Stepwise substitutions in an antibody against a LysM domain-containing protein

The target, a LysM peptidoglycan-binding domain-containing protein from Bacteroidia: MNSVVVKKGETLLQISKKYGCSIEDLKNWNNLKGNNIKINQRLVVSRSNSSKDTTTVQEKSTKGKLKYYTVKEGDTLWEIAQQFDGVTVEDIKRLNNLKNNKIQKGQRLKIQVIN

The starting antibody Fv: VH: QVQLQESGPGLVKPSETLSLTCTVSGGSLLTRRVQWGWIRQPPGKGLEWIGSINHSGRTNYNPSLKSRVTISVDTSKNQFSLKMNSMTAADTAVYYCARIKLIRDDDSSGSEAVYFLYWGQGTLVTVSS VL: QSALTQPPSVSGAPGQRVAISCTGSSANINDDYGVHWYQQLPRTAPKLLIYGNNKRPSGVPDRFSGSQSGTSASLVITGLQPEDEADYFCQSLDSSGNGLVFGTGTKVTVL

The two are predicted to dock like this:
Amino acid sequence: MNSVVVKKGETLLQISKKYGCSIEDLKNWNNLKGNNIKINQRLVVSRSNSSKDTTTVQEKSTKGKLKYYTVKEGDTLWEIAQQFDGVTVEDIKRLNNLKNNKIQKGQRLKIQVIN
Amino acid sequence: QVQLQESGPGLVKPSETLSLTCTVSGGSLLTRRVQWGWIRQPPGKGLEWIGSINHSGRTNYNPSLKSRVTISVDTSKNQFSLKMNSMTAADTAVYYCARIKLIRDDDSSGSEAVYFLYWGQGTLVTVSS
Amino acid sequence: QSALTQPPSVSGAPGQRVAISCTGSSANINDDYGVHWYQQLPRTAPKLLIYGNNKRPSGVPDRFSGSQSGTSASLVITGLQPEDEADYFCQSLDSSGNGLVFGTGTKVTVL
């Protein structure tokens, strides 16, 4: 876990952008109830000090709800992904073993929704 | 022909909220297989997609801006809007609204295309103390 | 968080050929999503020039063409005209984040 010391004038938004995490992540890692942080406060900003891709291993480590989507005429994967919170086109393709974006009306797609 | 026109204040004070509206004519916000988007361009610099909204009100935001951006639609006025909180000098830019076209090639390729087909003229928003 | 890389500028004399590269990652330039190109004349909004790698909308001259291979795309202008002096941007979809991303932009100068 990496941490930083809050500098004068820094906000959760600035720190989240600087360290590549979300405000929600910062709050969860530091047990913050609101957006108030103090100068010299130590904040955990990372789960690891390595530069490895943190999204390849555990983006789906939390229990997710499996849903099925039936492709409609004219659907695109981009639009389908947007219907489910936190779901990307890559997530859908990986879960359904799609080699390309070829989908057909009536096809059932597995969708893994986190939470 | 679909036409888009941005409207809103050209000057915003630091820390305040930008509010812009895009009025659509010659087409409906309820059109399927399109989305309605906002893009910005700092003077002399490149283009940055802010976010988009579809006919049902579902939004998709640039992750780097998501925490301070809200896009909404008013179908009765055929308008969609942008609100961006906590403006700073770095947010000074020309703001464009645009119609995003979504197509899928159903033939052998299976490819998809998502692109900005119609653009408004843009409106300069200056963030100045 | 992905950007598409373009050369800052290219130039050519009238009648010549110029090419503009657009380089990305497998998440944002690949066979599944097309690369699109926009022309931006001075003090105007961008205008769609090429979509789906190589398709021209009605009204775009055939001296503009596009291609994609691997994680790169290219816009080619043949028979360069003075009115082609503009900024050119590529754009794609980043499938790993569902975001729409633009290239860094290329200024074309007609000598």

Residues are numbered sequentially along each chain, without an antibody numbering scheme. Antibody residues are labelled heavy or light, and all others belong to the target. Every structure and binding outcome here is computed, and none has been tested experimentally.

The site comprises two short helical stretches and neighboring loops. Target Trp78 lies against heavy Gln35, Leu102 and Val114 and light Leu93, Asn98 and Leu100. Heavy Arg33 pairs with the acidic Asp75 and Glu79, while the light chain reaches Val89, Glu90, Lys93 and Asn101. Each round modifies the reference, the best design so far.

In round 1, heavy Glu112Ser with light Ser95Lys/Leu100Ile leaves a predicted weaker binder. The variant has no reliable modelled pose, so only the old contacts offer clues. Heavy Glu112 hydrogen-bonds to the Leu77 backbone, which a short serine may not reach. Light Ser95 bonds to Glu90, and light Leu100 rests on Trp78, so any of the substitutions could be responsible.

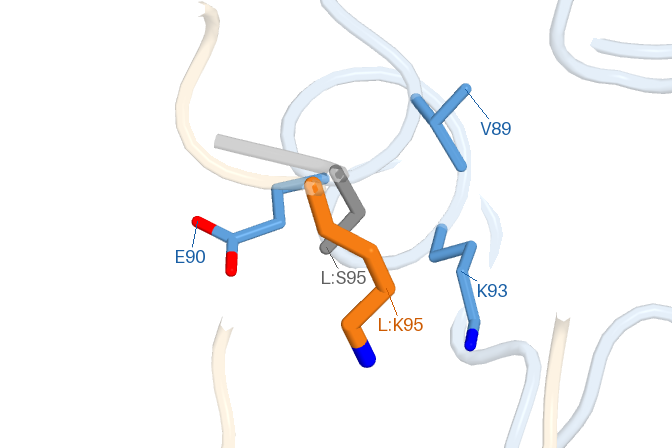
Light Ser95Lys overlaid on the earlier pose near target Val89, Glu90 and Lys93, with the old side chain gray, the new one orange and target residues blue. Throughout, dashed lines are the polar contacts of just the one model drawn; the description keeps to bonds found in a majority of the models.

In round 2, heavy Ser108Asp/Val114Ala appears binding-neutral in the prediction. Heavy Ala114 still touches Trp78, suggesting that a smaller nonpolar group suffices there. Heavy Asp108 makes a backbone hydrogen bond to Lys102 but no salt bridge. The starting design remains the reference.

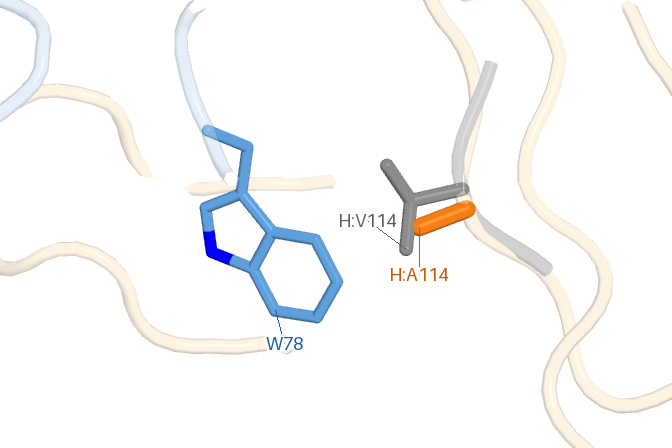
Heavy Val114Ala beside target Trp78.

In round 3, with heavy Arg33His/Ser109Thr, predicted association is favored over the reference. Heavy His33 gives up arginine's salt bridges to Asp75 and Glu79, but keeps the bonds to the Glu73 and Gly74 backbone and both packs against and hydrogen-bonds to Glu79. A compact polar ring may fit this acidic edge well. Heavy Thr109 only brushes the Asn100 to Lys102 loop, and heavy Arg58 gains a salt bridge to Asp85. The pair is carried forward, with the credit undivided.

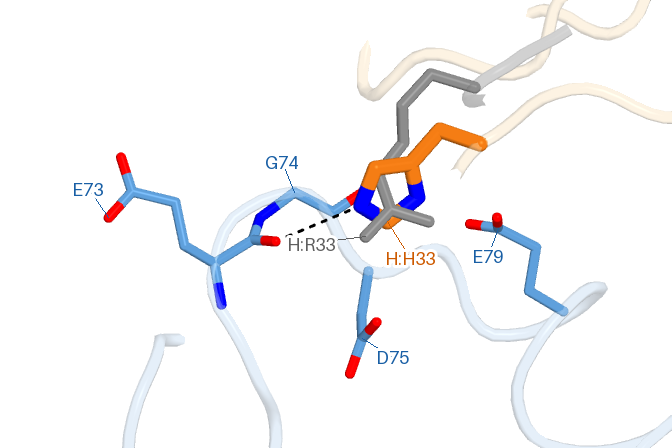
Heavy Arg33His with target Glu73, Gly74, Asp75 and Glu79.

In round 4, heavy Leu102Lys/Ser108Leu is predicted to loosen binding greatly, and no dependable pose emerges. Heavy Leu102 packs against Trp78 and Glu79. Despite the nearby acid, lysine may be too long, or its charge too costly to bury. Heavy Leu108 also adds bulk where serine's backbone bonds to Lys102.

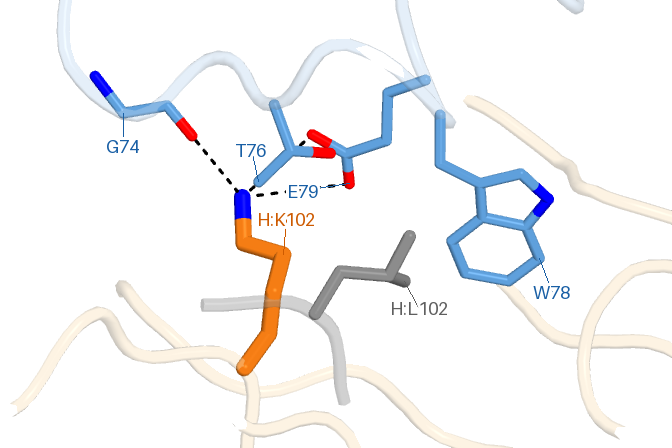
Heavy Leu102Lys near target Gly74, Thr76, Trp78 and Glu79.

The short version for round 5, heavy Glu112Gln with light Tyr33Arg: likely no change in predicted binding. Heavy Gln112 retains the bond to the Leu77 backbone, so the charge seems dispensable. Light Arg33 trades tyrosine's hydrogen bond to Asn101 for a salt bridge with Glu90. Neither substitution is kept.

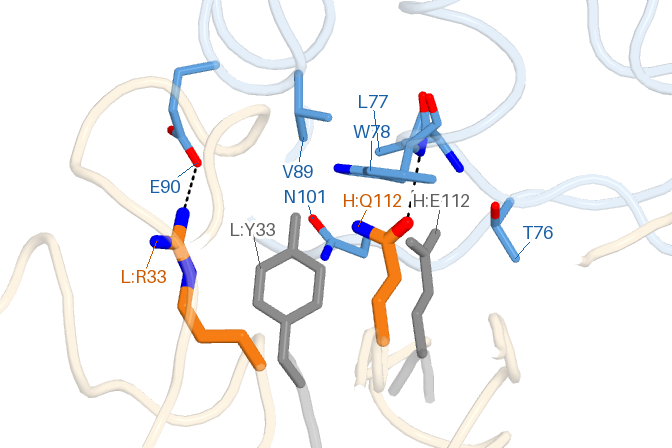
Heavy Glu112Gln and light Tyr33Arg with target Thr76, Leu77, Trp78, Val89, Glu90 and Asn101.

In round 6, given heavy Gly110Ala with light Ser95Val, the complex is expected to form less readily. Both original residues only graze the target, and the variant's pose is uncertain, so contacts explain little. Losing glycine could restrict the heavy loop, and branched valine could crowd the approach to Glu90.

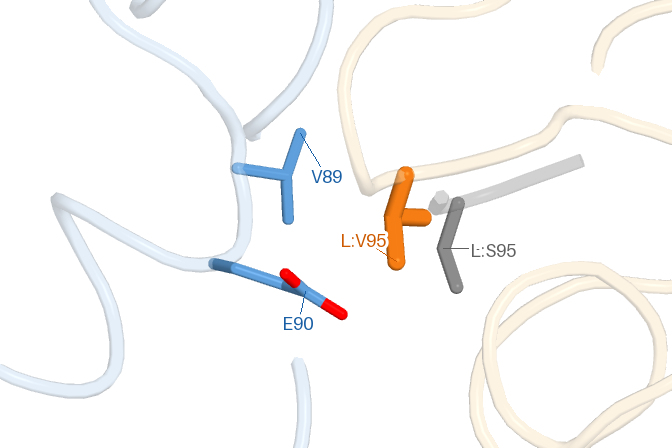
Light Ser95Val near target Val89 and Glu90.

In round 7, heavy Arg58Ser/Ser108Thr yields a weaker binder in the prediction, without a trustworthy pose. Serine is unlikely to reproduce heavy Arg58's bond to the Gln82 backbone and cannot pair ionically with Asp85. Threonine might also disturb the backbone bond from heavy 108 to Lys102, so the cause remains open.

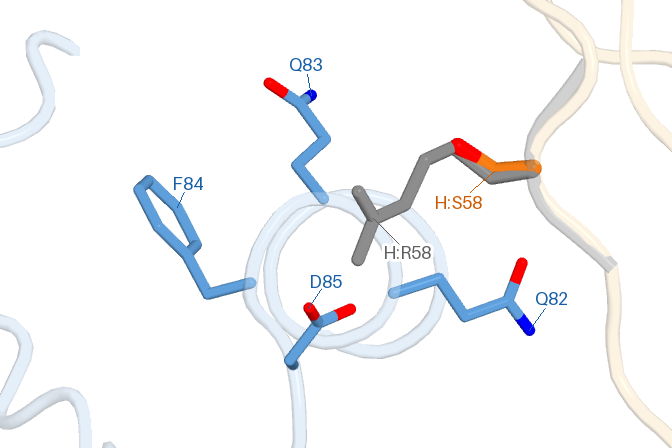
Heavy Arg58Ser overlaid on the earlier pose near target Gln82, Gln83, Phe84 and Asp85.

In round 8, heavy Arg104Tyr with light Tyr33Asn/Ser95Thr appears to disfavor predicted binding. The pose is unresolved. In the reference, heavy Arg104 lies against Asp75 and Ile103 and bonds to the Ile103 backbone, an arrangement a rigid ring may not match. Light Asn33 may fall short of Asn101, and light Thr95 brings a branched side chain near Glu90.

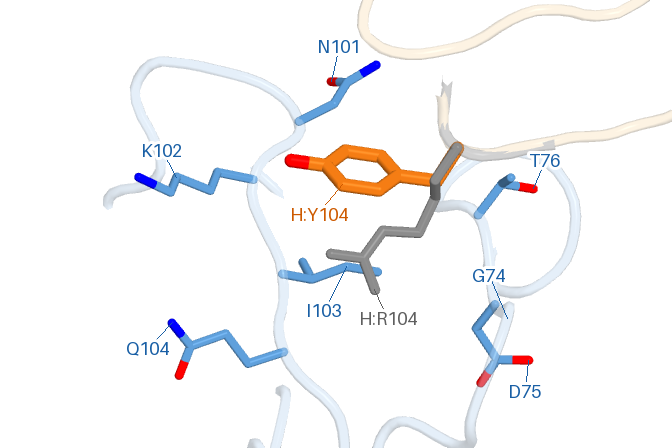
Heavy Arg104Tyr overlaid on the earlier pose among target Gly74 to Thr76 and Asn101 to Gln104.

In round 9, for heavy Arg58Pro with light Ser95Glu, computed association is on par with the reference. Heavy Pro58 loses arginine's polar contacts and simply rests on Gln82. Light Glu95 packs on Val89, bonds backbone to backbone with Glu90 and forms a salt bridge with Lys93. A gain may offset a loss, or both may matter little. The reference stands.

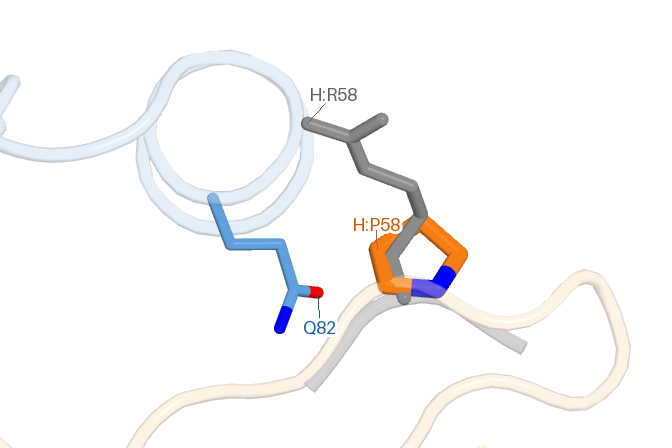
Heavy Arg58Pro beside target Gln82, with the old binder overlaid on the new pose.

In round 10, heavy Arg58Leu with light Asp32Leu/Tyr33Gln loosens modelled binding and leaves the pose in doubt. The leucines remove the charges that pair with Asp85 and Lys93, and light Gln33 may not preserve tyrosine's bond to Asn101. Nonpolar side chains plausibly suit these polar surroundings poorly.

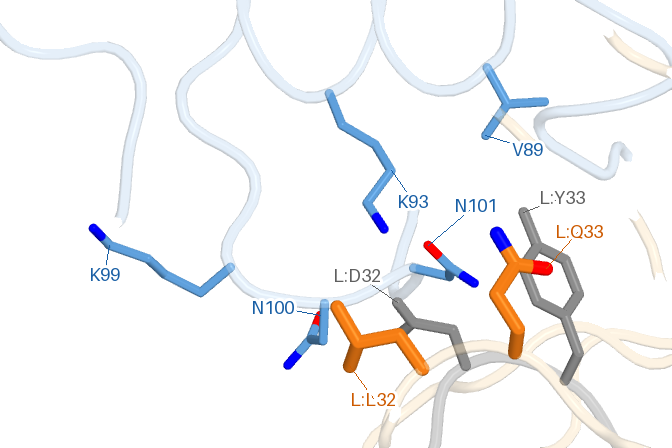
Light Asp32Leu/Tyr33Gln near target Val89, Lys93, Lys99, Asn100 and Asn101.

The short version for round 11, heavy Gln35Tyr/Arg104Asn: worse predicted binding. With no reliable pose, the reasons are tentative. Heavy Gln35 touches Trp78 and hydrogen-bonds to Gln82, where tyrosine may be too large. Heavy Asn104 probably lacks arginine's reach toward Asp75 and Ile103.

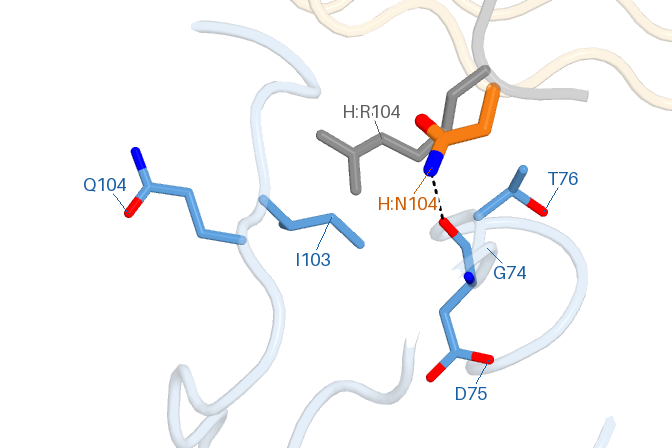
Heavy Arg104Asn near target Gly74, Asp75, Thr76, Ile103 and Gln104.

In round 12, with heavy Leu102Val and light Gly97Thr, the complex is predicted to form far more readily. Heavy Val102 keeps Trp78 and Glu79 and adds packing on Thr76. Light Thr97 just touches Thr88, where glycine made no steady contact. The pose shifts, and light Tyr33 and Ser95 now pack against Val89. The shorter valine may let the surfaces settle closer, although threonine could also help by stiffening its loop. This becomes the reference.

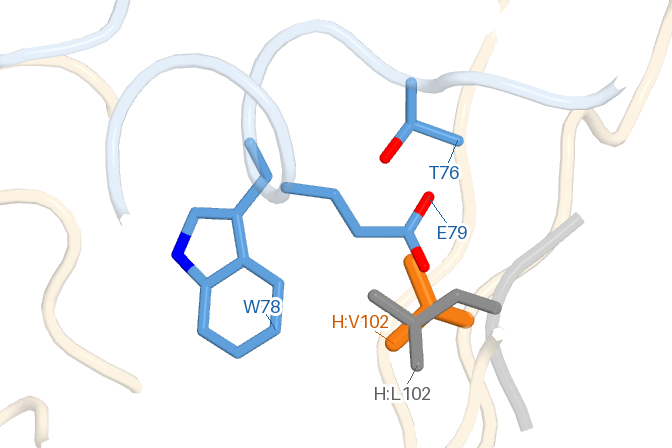
Heavy Leu102Val with target Thr76, Trp78 and Glu79.

In round 13, heavy Gly57Arg/Ala113Ser with light Asp32Asn produces a predicted stronger binder. Neither heavy position contacts the target steadily, before or after. Light Asn32 still packs on Asn100 and Asn101 but loses the Lys93 salt bridge and a bond to the Asn101 backbone. These contacts do not explain the gain, which may be indirect: heavy Arg32, Arg104 and Thr109 pick up hydrogen bonds to the Glu73 backbone, the Asp75 backbone and Asn100, respectively. All three substitutions are carried forward.

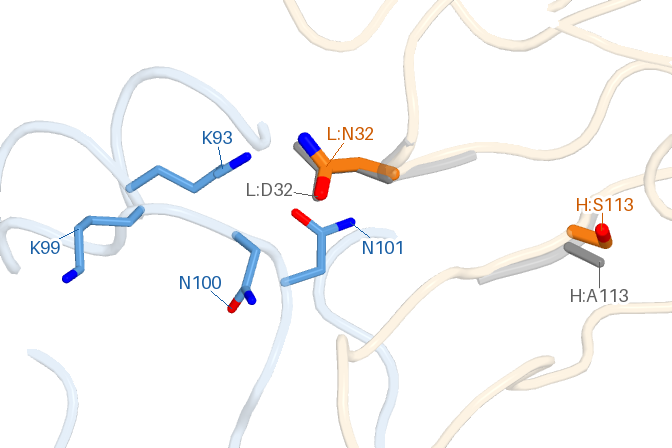
Light Asp32Asn and heavy Ala113Ser, with target Lys93, Lys99, Asn100 and Asn101.

In round 14, heavy Val102Met/Val114His appears to disfavor predicted binding strongly. Heavy Met102 loses the packing on Thr76. Heavy His114 hydrogen-bonds to Thr76 and still touches Trp78, but heavy Glu112 loses its bond to the Trp78 backbone. Larger side chains may crowd this area, consistent with the lysine variant at heavy 102.

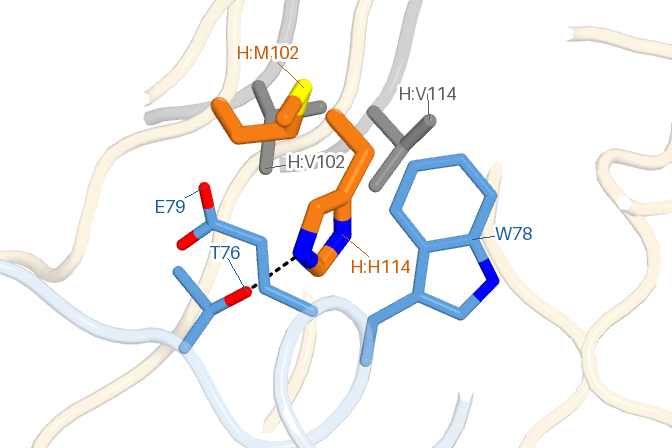
Heavy Val102Met/Val114His with target Thr76, Trp78 and Glu79.

In round 15, for light Leu93Phe/Leu100Thr, modelled association is disfavored relative to the reference. Light Phe93 still packs on Trp78, while light Thr100 loses leucine's faint contact with it. Heavy Gln35 also loses its packing on Trp78, suggesting that the new ring or the smaller polar group upsets the fit.

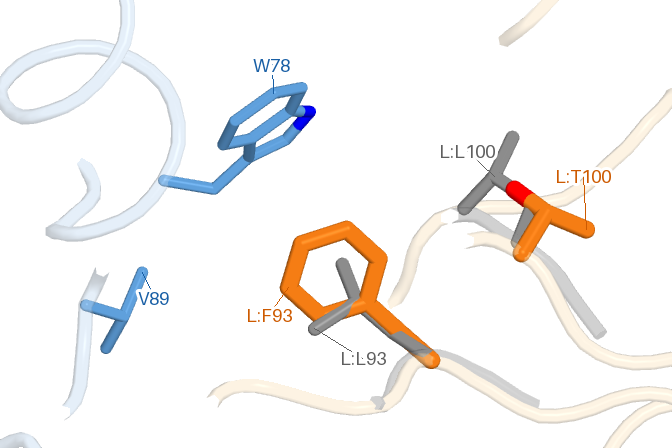
Light Leu93Phe/Leu100Thr with target Trp78 and Val89.

In round 16, heavy Ser52Asp with light Leu100Lys is expected to loosen binding sharply. Both original residues skim Trp78. Light Lys100 still does, whereas heavy Asp52 grazes Gln82. Heavy Val102 loses its packing on Trp78, and light Tyr33 its packing on Val89 and Asn101. Charges beside the tryptophan probably cost more to shed water from than their faint contacts repay.

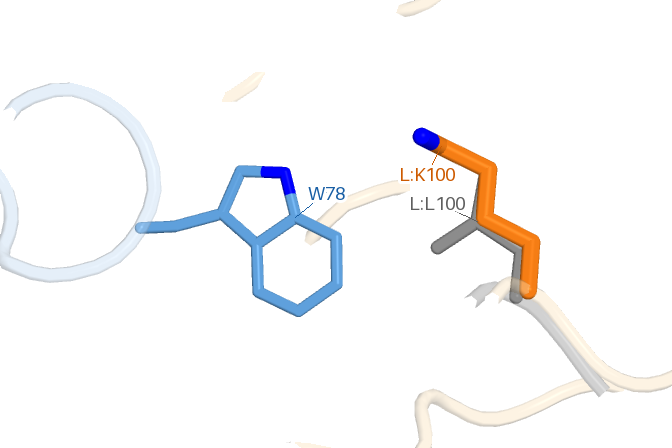
Light Leu100Lys beside target Trp78.

The short version for round 17, heavy Thr31Ile/His55Tyr/Ser108Asp: binding is predicted to stay about the same. Heavy positions 31 and 55 have no steady target contact in either form, and heavy Asp108, like serine, only brushes Asn100 and Lys102. These peripheral substitutions are not kept.

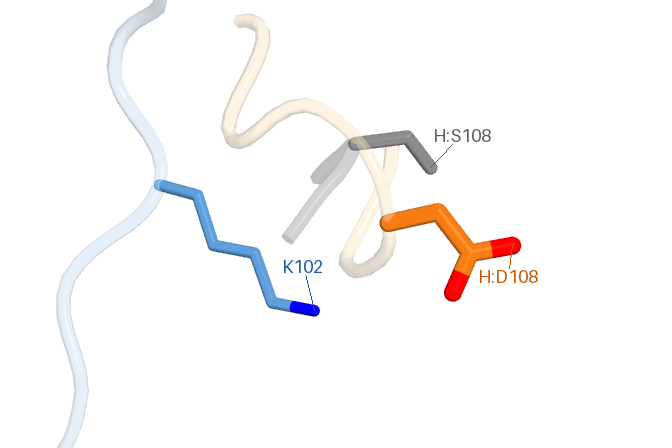
Heavy Ser108Asp near target Lys102.

The best design is the one from round 13. It carries heavy Arg33His/Gly57Arg/Leu102Val/Ser109Thr/Ala113Ser and light Asp32Asn/Gly97Thr, has a confidently modelled interface, and is predicted to bind far better than the start.

Its sequence: VH: QVQLQESGPGLVKPSETLSLTCTVSGGSLLTRHVQWGWIRQPPGKGLEWIGSINHSRRTNYNPSLKSRVTISVDTSKNQFSLKMNSMTAADTAVYYCARIKVIRDDDSTGSESVYFLYWGQGTLVTVSS VL: QSALTQPPSVSGAPGQRVAISCTGSSANINDNYGVHWYQQLPRTAPKLLIYGNNKRPSGVPDRFSGSQSGTSASLVITGLQPEDEADYFCQSLDSSTNGLVFGTGTKVTVL

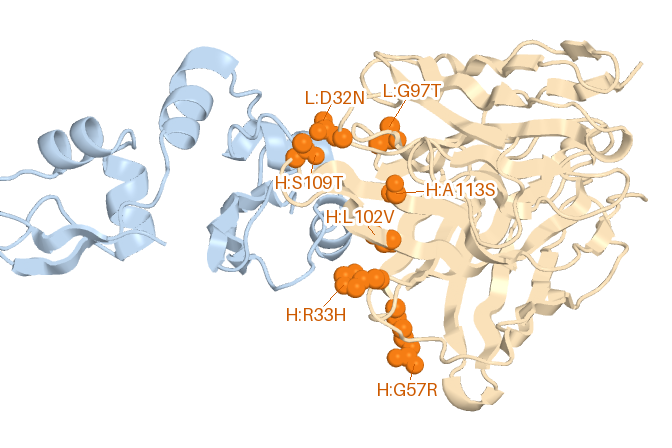
The final complex, with the target pale blue, the binder pale orange and side chains that differ from the start as orange spheres.

The predictions favor a snug, uncharged enclosure for target Trp78, although every round combined substitutions and individual preferences are inferred. That means a compact nonpolar residue at heavy 102, valine or alanine at heavy 114, glutamine at heavy 35 and leucine at light 93 and 100. Light Asn98, never varied, adds packing and hydrogen bonds there.

Around this center, the models favor polar side chains of suitable reach: heavy His33 at Glu79, heavy Arg104 at the Asp75 backbone, and glutamate or glutamine at heavy 112 for the Leu77 backbone. Heavy Arg58 serves Gln82 and Asp85, though a proline variant holds level. Light Asn32 and Tyr33 cover Asn101, and light 95 accepts serine or glutamate near Glu90. Salt bridges are not a goal in themselves, since two of the improvements give some up. The predictions argue chiefly against added bulk or charge around Trp78, and more tentatively against replacing heavy Arg104 or placing lysine, valine or threonine at light 95.